Designing a minibinder for a Rugosimonospora DUF3558 protein

The target is a DUF3558 domain-containing protein from Rugosimonospora.

Target sequence: MRRWLTGAVCAVTLLGAGLTGAGCGGDDAPVGTFIPPVASREPAESAGGACQLFDYDVIKAQLGIDFDIAASGNVDATYTCVLQQTESGVPDLSLAVTATEADNETFKKTVTPKGSASVSGLGKIAYSSSVAAGSGAGPGLEVGWLSGNQRLIVLRYRSANGTAGGDVNALLPKLVALAKQIDLSTA

Starting binder sequence: MADEEPPFDPEDEDFKRQIAENGLTGEVIVNPFLPDTGIAQTWRLEIEIDEDGDLVVDAELLSSELAAQ

Co-folded model of the target and the binder:
């Protein structure tokens, strides 16, 4: 959901205001204006884009991590948010949101990593996967799913360097719960 | 006069690496939250990868506001 979709649904808003002159077919409906779920004007909302789907209090409740800095950007149709702590680049939590026309079969064949597990109750189809340690980060987890509103969404956690893989794997149910909460915010 | 010193270290190797590994290069909008004061800031970063594979960052403060209002 985007703040500057104002009224949440681009096609409906444009038809209501412009009658027929502002059709939404083939347009670049912006993804980058999401409303924060807890407190208005929190730092994640100010970063824009996918960051508006994150709620620091929800994340702290689920993962036990007190993030306090958000970074956002986009490349093509993918909007990305990365949360960190101001004193450290790890652990981090990232969200990538991509507009897509992919169906479940395409998702299974082209997006789902080998060795991943299916996740039930999240979007139209979802997976979870391990993320190998590297580049100064410990092992991590990834939850990817196809939303009901034509978005490919990937939530990724990377632990601090040296974190035990078992401790990371224990977070998977909580990361899935967070993904489900984020998916509801996109509806 | 707005503060130009960020409350995070844009040159920190872990910060830069994790940002870039999540696909954020070029213009990146960064929002630190200062919990002691309730101040939320917006920074514009330009993040580039040089020929050695090192990340180079330039940071500019765009706004600083009391977010807990």
């Amino acid at each position: 959901m985007r703040r500057w979709l104002t009224g949440a649904v681009c096609a409906v808003t444009l038809l209501g205001a412009g009658l027929t002159g502002a059709g939404c077919g083939g347009d670049d409906a912006p993804v980058g204006t999401f409303i924060p779920p807890v407190a208005s004007r929190e730092p994640a909302e100010s970063a824009g884009g996918a960051c508006q789907l994150f709620d620091y209090d929800v994340i702290k409740a689920q993962l036990g991590i007190d993030f306090d800095i958000a970074a956002s950007g986009n490349v093509d149709a993918t909007y990305t948010c990365v949360l960190q702590q101001t004193e450290s680049g790890v652990p981090d939590l990232s969200l990538a949101v991509t507009a897509t026309e992919a169906d479940n079969e395409t998702f299974k064949k082209t997006v789902t990593p080998k060795g991943s597990a299916s996740v039930s109750g999240l979007g139209k189809i979802a997976y979870s996967s391990s993320v190998a340690a590297g580049s100064g980060a410990g092992p991590g987890l990834e939850v990817g799913w196809l939303s009901g509103n034509q978005r490919l969404i990937v939530l990724r956690y990377r632990s601090a360097n040296g974190t035990a893989g078992g401790d990371v794997n224990a977070l998977l149910p909580k990361l899935v719960a967070l993904a489900k909460q984020i998916d509801l915010s996109t509806a | 006069m707005a503060d130009e010193e960020p409350p995070f270290d844009p040159e920190d190797e872990d910060f830069k690496r994790q940002i870039a590994e999540n696909g954020l290069t070029g213009e990146v909008i960064v929002n630190p939250f200062l919990p002691d004061t309730g101040i939320a800031q917006t920074w514009r970063l330009e993040i580039e990868i040089d020929e050695d594979g090192d990340l180079v960052v330039d940071a500019e403060l765009l706004s600083s506001e009391l977010a807990a209002q």

All structures and effects described here come from computational prediction, and real binding may differ.

1. The binder's L24 sits in a loop, against target residues A71, S72, G73, T80 and V82. What does L24F do? Prediction: The mutant ranks worse than the starting design, which remains the working design. It cannot be placed reliably on the target, so its contacts are unknown. A rigid ring may fit this patch less well than leucine's branched tip.

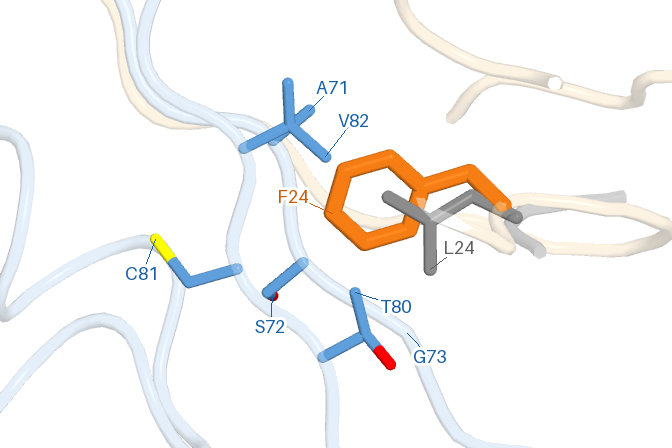
L24F overlaid on the starting pose near target A71, S72, G73, T80 and V82, with the old side chain gray, the new one orange and the target's residues blue. Here and below, any dashes link polar atoms that lie close in one sampled model; the description keeps to bonds found in a majority of the models.

2. E27, on the binder's first strand, only grazes target S72 and G73. Does removing its charge with E27Q matter? Prediction: This is a poorer predicted binder, with no dependable pose, and it is dropped. Such faint original contacts do not explain the loss.

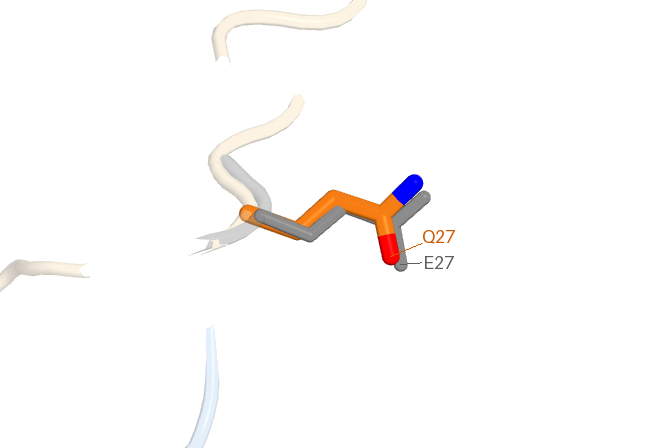
E27Q overlaid on the starting pose, with no target residue near enough to show.

3. In the binder's first helix, I19 rests against target V82. How does I19R fare? Prediction: It ranks worse, and the working design is unchanged. The complex is too uncertain to read, but a charged group is plausibly a poor partner for the nonpolar valine.

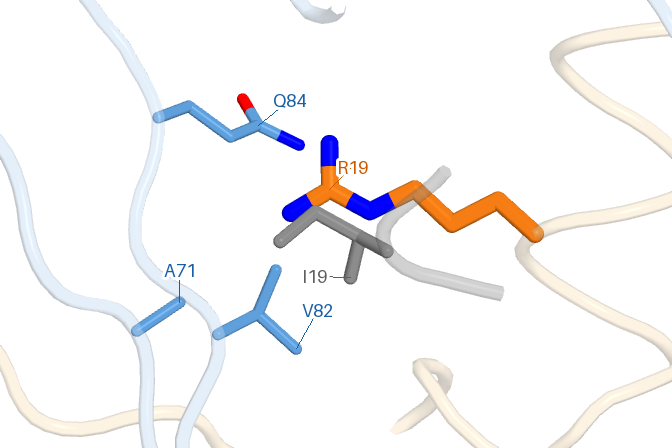
I19R overlaid on the starting pose, beside target A71, V82 and Q84.

4. One helical turn earlier, the binder's F15 lies against target Q84. What happens when F15A removes the ring? Prediction: The mutant is expected to be a weaker binder and is set aside. No trustworthy pose emerges. Alanine probably leaves bare the surface that the ring covered.

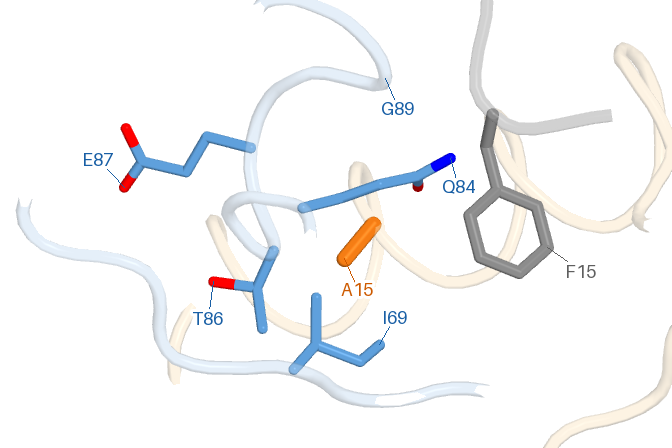
F15A overlaid on the starting pose, near target I69, Q84, T86 and G89.

5. The binder's L24 touches both small, polar and nonpolar target residues: A71, S72, G73, T80 and V82. What about L24Y, a ring with a hydroxyl? Prediction: It ranks worse, again without a reliable placement, so leucine stays. With both aromatics faring poorly, shape or bulk is the likely problem.

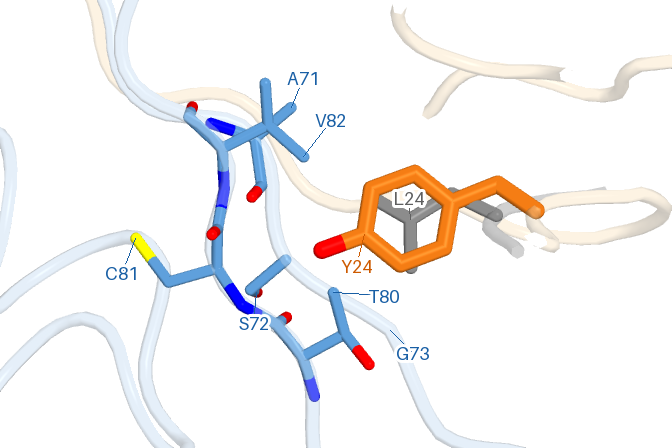
L24Y overlaid on the starting pose, near target A71, S72, G73, T80 and V82.

6. The binder's helix residue Q18 contacts target G89 and D92. What comes of shortening it with Q18S? Prediction: The mutant is expected to be a much stronger binder and becomes the working design. Serine keeps the G89 contact and forms hydrogen bonds to target Q84, D92 and the G89 backbone. The binder shifts, bringing its I19 against target A71 and taking its I29 off target A47. A short side chain probably lets the helix settle where one hydroxyl can reach several polar partners.

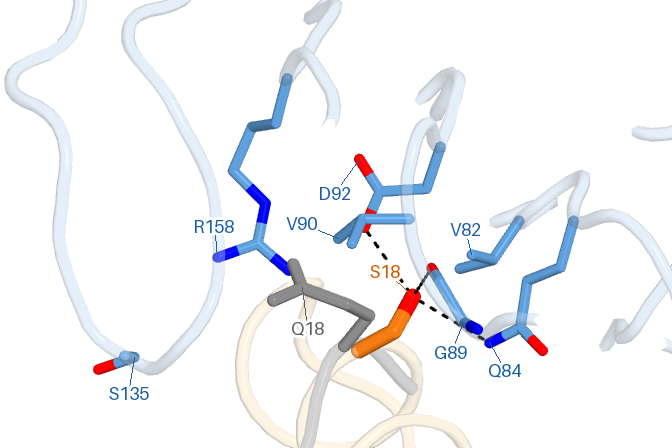
Q18S among target Q84, G89, V90 and D92.

7. P32, in the binder's first strand, leans on target I69. How does P32A compare? Prediction: It ranks better and is carried forward alongside Q18S. Alanine itself only brushes target D68 and I69, but the pose moves. The binder's N31 gains a hydrogen bond to target S46, and its E21 and L24 gain contact with target R158 and V82, respectively. A few other contacts lapse, including binder V30 with target I69. Proline restricts the backbone, so replacing it may relax a stretch whose neighbors pair with the target's strand.

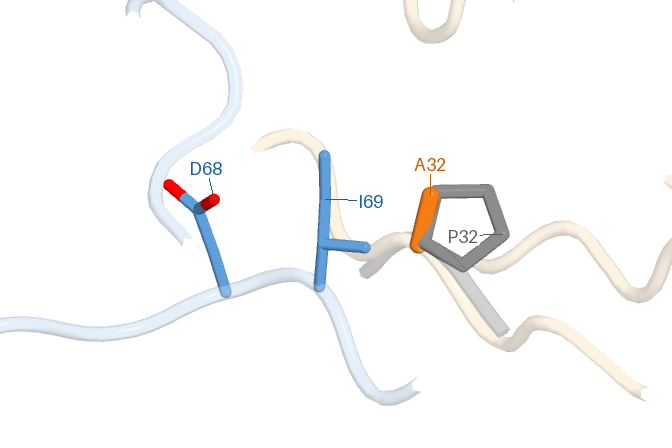
P32A beside target D68 and I69.

8. The binder's V28, on the same strand, touches target A71. What is the effect of the polar swap V28S? Prediction: The result is a far poorer predicted binder, so valine is retained. In a shifted pose, serine hydrogen-bonds to the backbone of target S72 but gives up A71. The new bond apparently cannot replace the nonpolar contact, and serine is also less inclined than valine to form a strand.

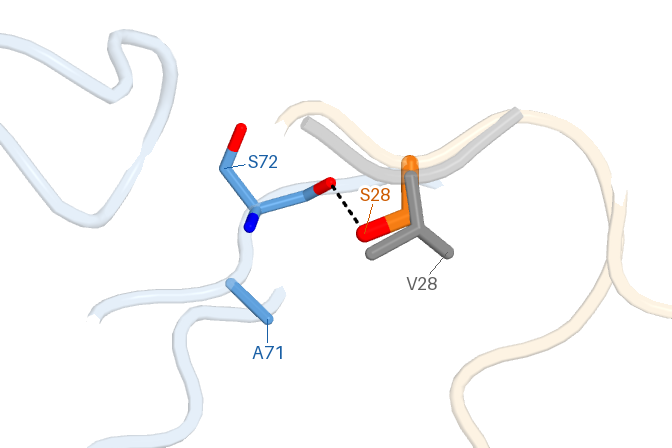
V28S near target A71 and S72, with the previous binder overlaid on the new pose.

9. The binder's I29 contacts target A47 and makes a backbone hydrogen bond with target S72. Does trimming one carbon with I29V make a difference? Prediction: The mutant ranks about the same, and the working design keeps isoleucine. The pose shifts, the A47 contact goes, and the binder's N31 loses a bond to the backbone of target P43. The S72 bond survives, suggesting that backbone pairing matters more here than the extra carbon.

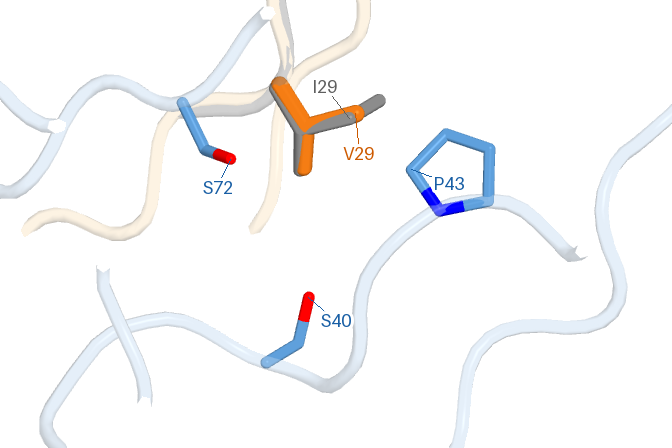
I29V near target S40, P43 and S72, with the previous binder overlaid on the new pose.

10. The binder's S18 now hydrogen-bonds to target Q84 and D92 and nestles against Q84 and G89. How does S18Y, with its hydroxyl on a ring, perform? Prediction: It ranks far worse and is discarded. Tyrosine touches target V82, Q84 and D92 and still bonds to D92, but loses the Q84 bond and the G89 contact. As the pose shifts, the binder's R17, E21 and N22 lose contacts with target S135, R158 and S94, respectively. The ring seems to push the helix out of position.

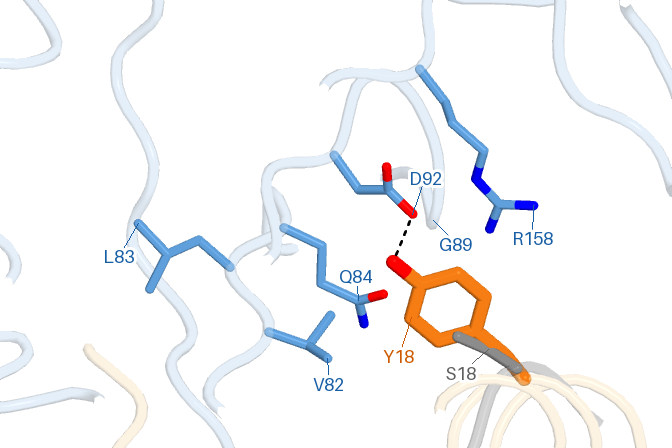
S18Y near target V82, Q84, G89 and D92, with the previous binder overlaid on the new pose.

11. N22, in the binder's helix, touches target V82 and S94 and hydrogen-bonds to D92, S94 and R156. What follows from N22F? Prediction: The mutant is expected to be a much weaker binder, and asparagine stays. Phenylalanine still touches V82 and S94 but makes none of the hydrogen bonds. The binder's F15 gains target A71, while its L24 loses both A71 and V82. The ring likely strands polar groups without partners and disturbs the neighboring loop.

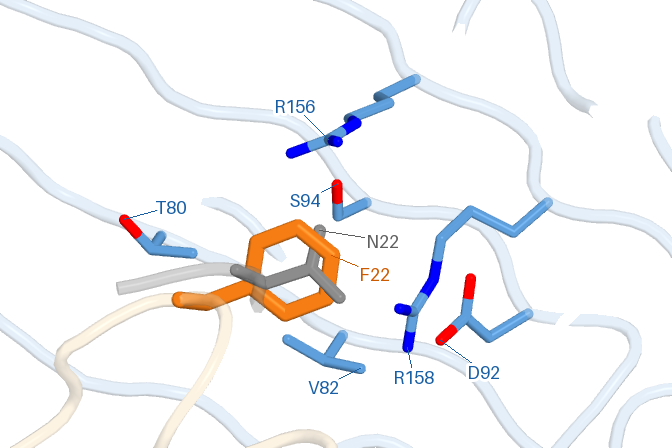
N22F among target V82, D92, S94 and R156.

12. The binder's E27 still just skims target S72 and G73. What does reversing its charge with E27R do? Prediction: The ranking is essentially unchanged, and the mutation is not adopted. The pose shifts, and arginine makes only glancing contact with target S72, G73 and N74. A negative charge appears unnecessary here, which leaves the E27Q result, obtained on the starting design, unexplained.

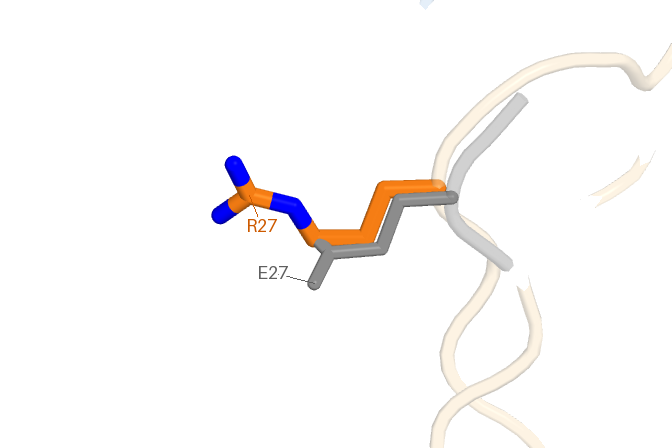
E27R, with no target residue near enough to show.

13. The binder's S18 bonds to target Q84 and D92 and also touches G89. How does the acidic S18E compare? Prediction: It is a poorer predicted binder, so serine remains. Glutamate contacts target Q84, G89 and V90 and forms a salt bridge with R158, but it loses serine's hydrogen bonds and sits close to the negative D92. Repulsion and extra length probably outweigh the salt bridge.

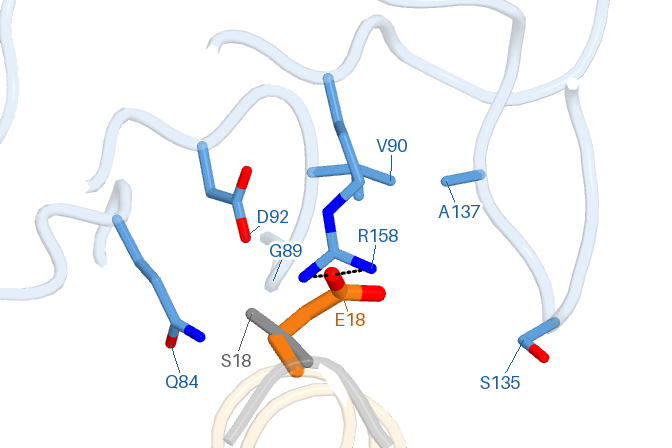
S18E among target Q84, G89, V90, D92 and R158.

14. The ring of the binder's F15 lies on target Q84. What happens when F15Y adds a hydroxyl? Prediction: The mutant ranks worse and is left behind. Tyrosine keeps Q84 and reaches target I69, and the binder's E21 gains a salt bridge with target R158, while its S18 sits less snugly against Q84. These contacts give no clear explanation, though the hydroxyl may be costly to bury without a bonding partner.

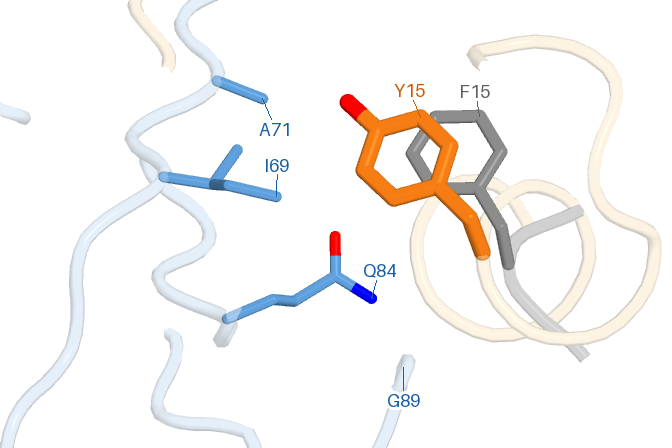
F15Y near target I69, A71, Q84 and G89.

15. V30, on the binder's strand, contacts target A71. What does the larger side chain of V30Y bring? Prediction: It ranks far worse, and the working design keeps valine. Tyrosine touches target I69 and A71 and hydrogen-bonds to Q84, while the binder's N31 loses its bond to the backbone of target P43. The contacts mostly look favorable and do not account for so large a drop. Crowding beside the paired strands is one possibility.

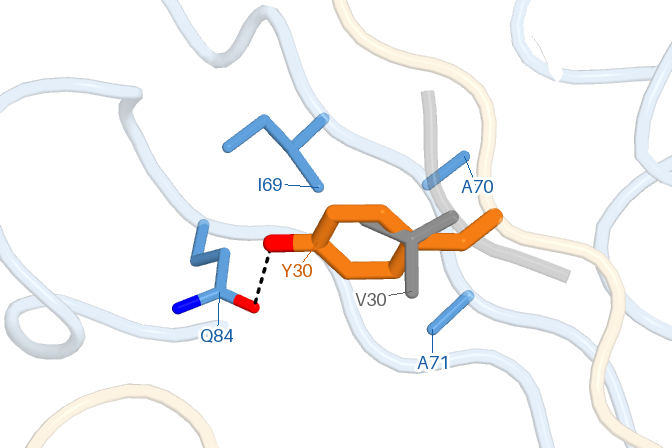
V30Y near target I69, A70, A71 and Q84.

16. In the working design, the binder's I19 makes only slight contact with target A71, V82 and Q84. How does I19Y fare? Prediction: It is expected to be a stronger binder and becomes the working design. Tyrosine rests against A71 and Q84 and hydrogen-bonds to Q84. The binder's S18 loses some close contact with Q84, but its D14 now bonds to target S88 and the G89 backbone. The uncharged ring probably fills space that isoleucine left open.

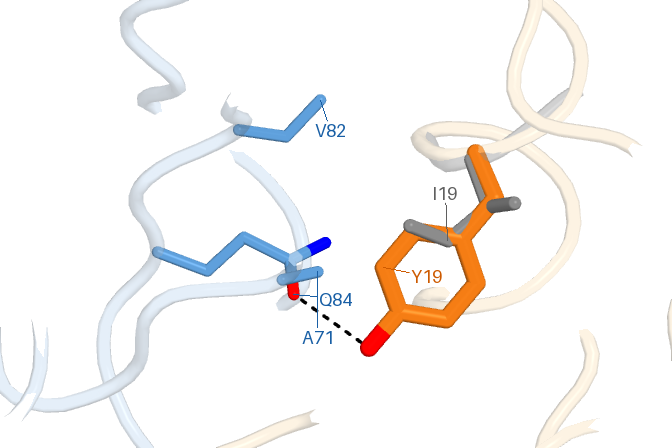
I19Y beside target A71, V82 and Q84.

The best design overall is Q18S+I19Y+P32A. It ranks far better than the starting design, and its interface is predicted with confidence.

Final binder sequence: MADEEPPFDPEDEDFKRSYAENGLTGEVIVNAFLPDTGIAQTWRLEIEIDEDGDLVVDAELLSSELAAQ

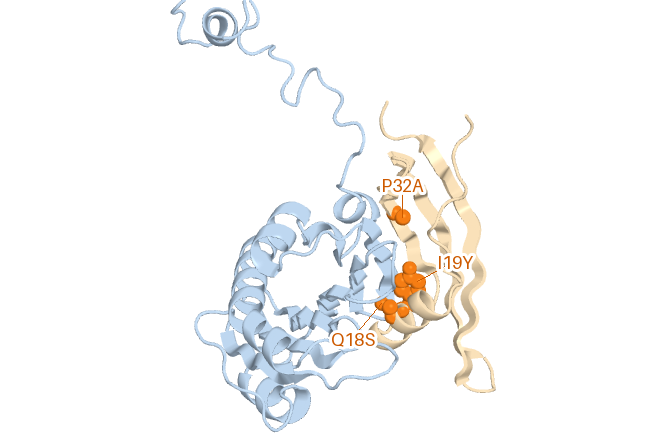
The final complex, with the target pale blue, the binder pale orange and the side chains that differ from the start as orange spheres.

For this target, the predictions favor a binder strand paired with the target's backbone and a helix lying across target V82, Q84 and D92. On the strand, binder residues 29, 31 and 33 make backbone hydrogen bonds to target S72, A70 and D68. Alanine is preferred to proline at binder position 32, while arginine at 27 and valine at 29 make little difference. Around target A71, the favored binder residues are modest and nonpolar: leucine at 24 and valine at 28 and 30.

On the binder's helix, the predictions favor phenylalanine at 15 and tyrosine at 19 against target Q84, a small serine at 18 bonding to target Q84, G89 and D92, and asparagine at 22 bonding to target D92 and S94. They argue against rings at binder positions 18, 22, 24 and 30, glutamate at 18, arginine at 19, serine at 28, and alanine or tyrosine at 15. Glutamine at 27 is also disfavored, for unclear reasons.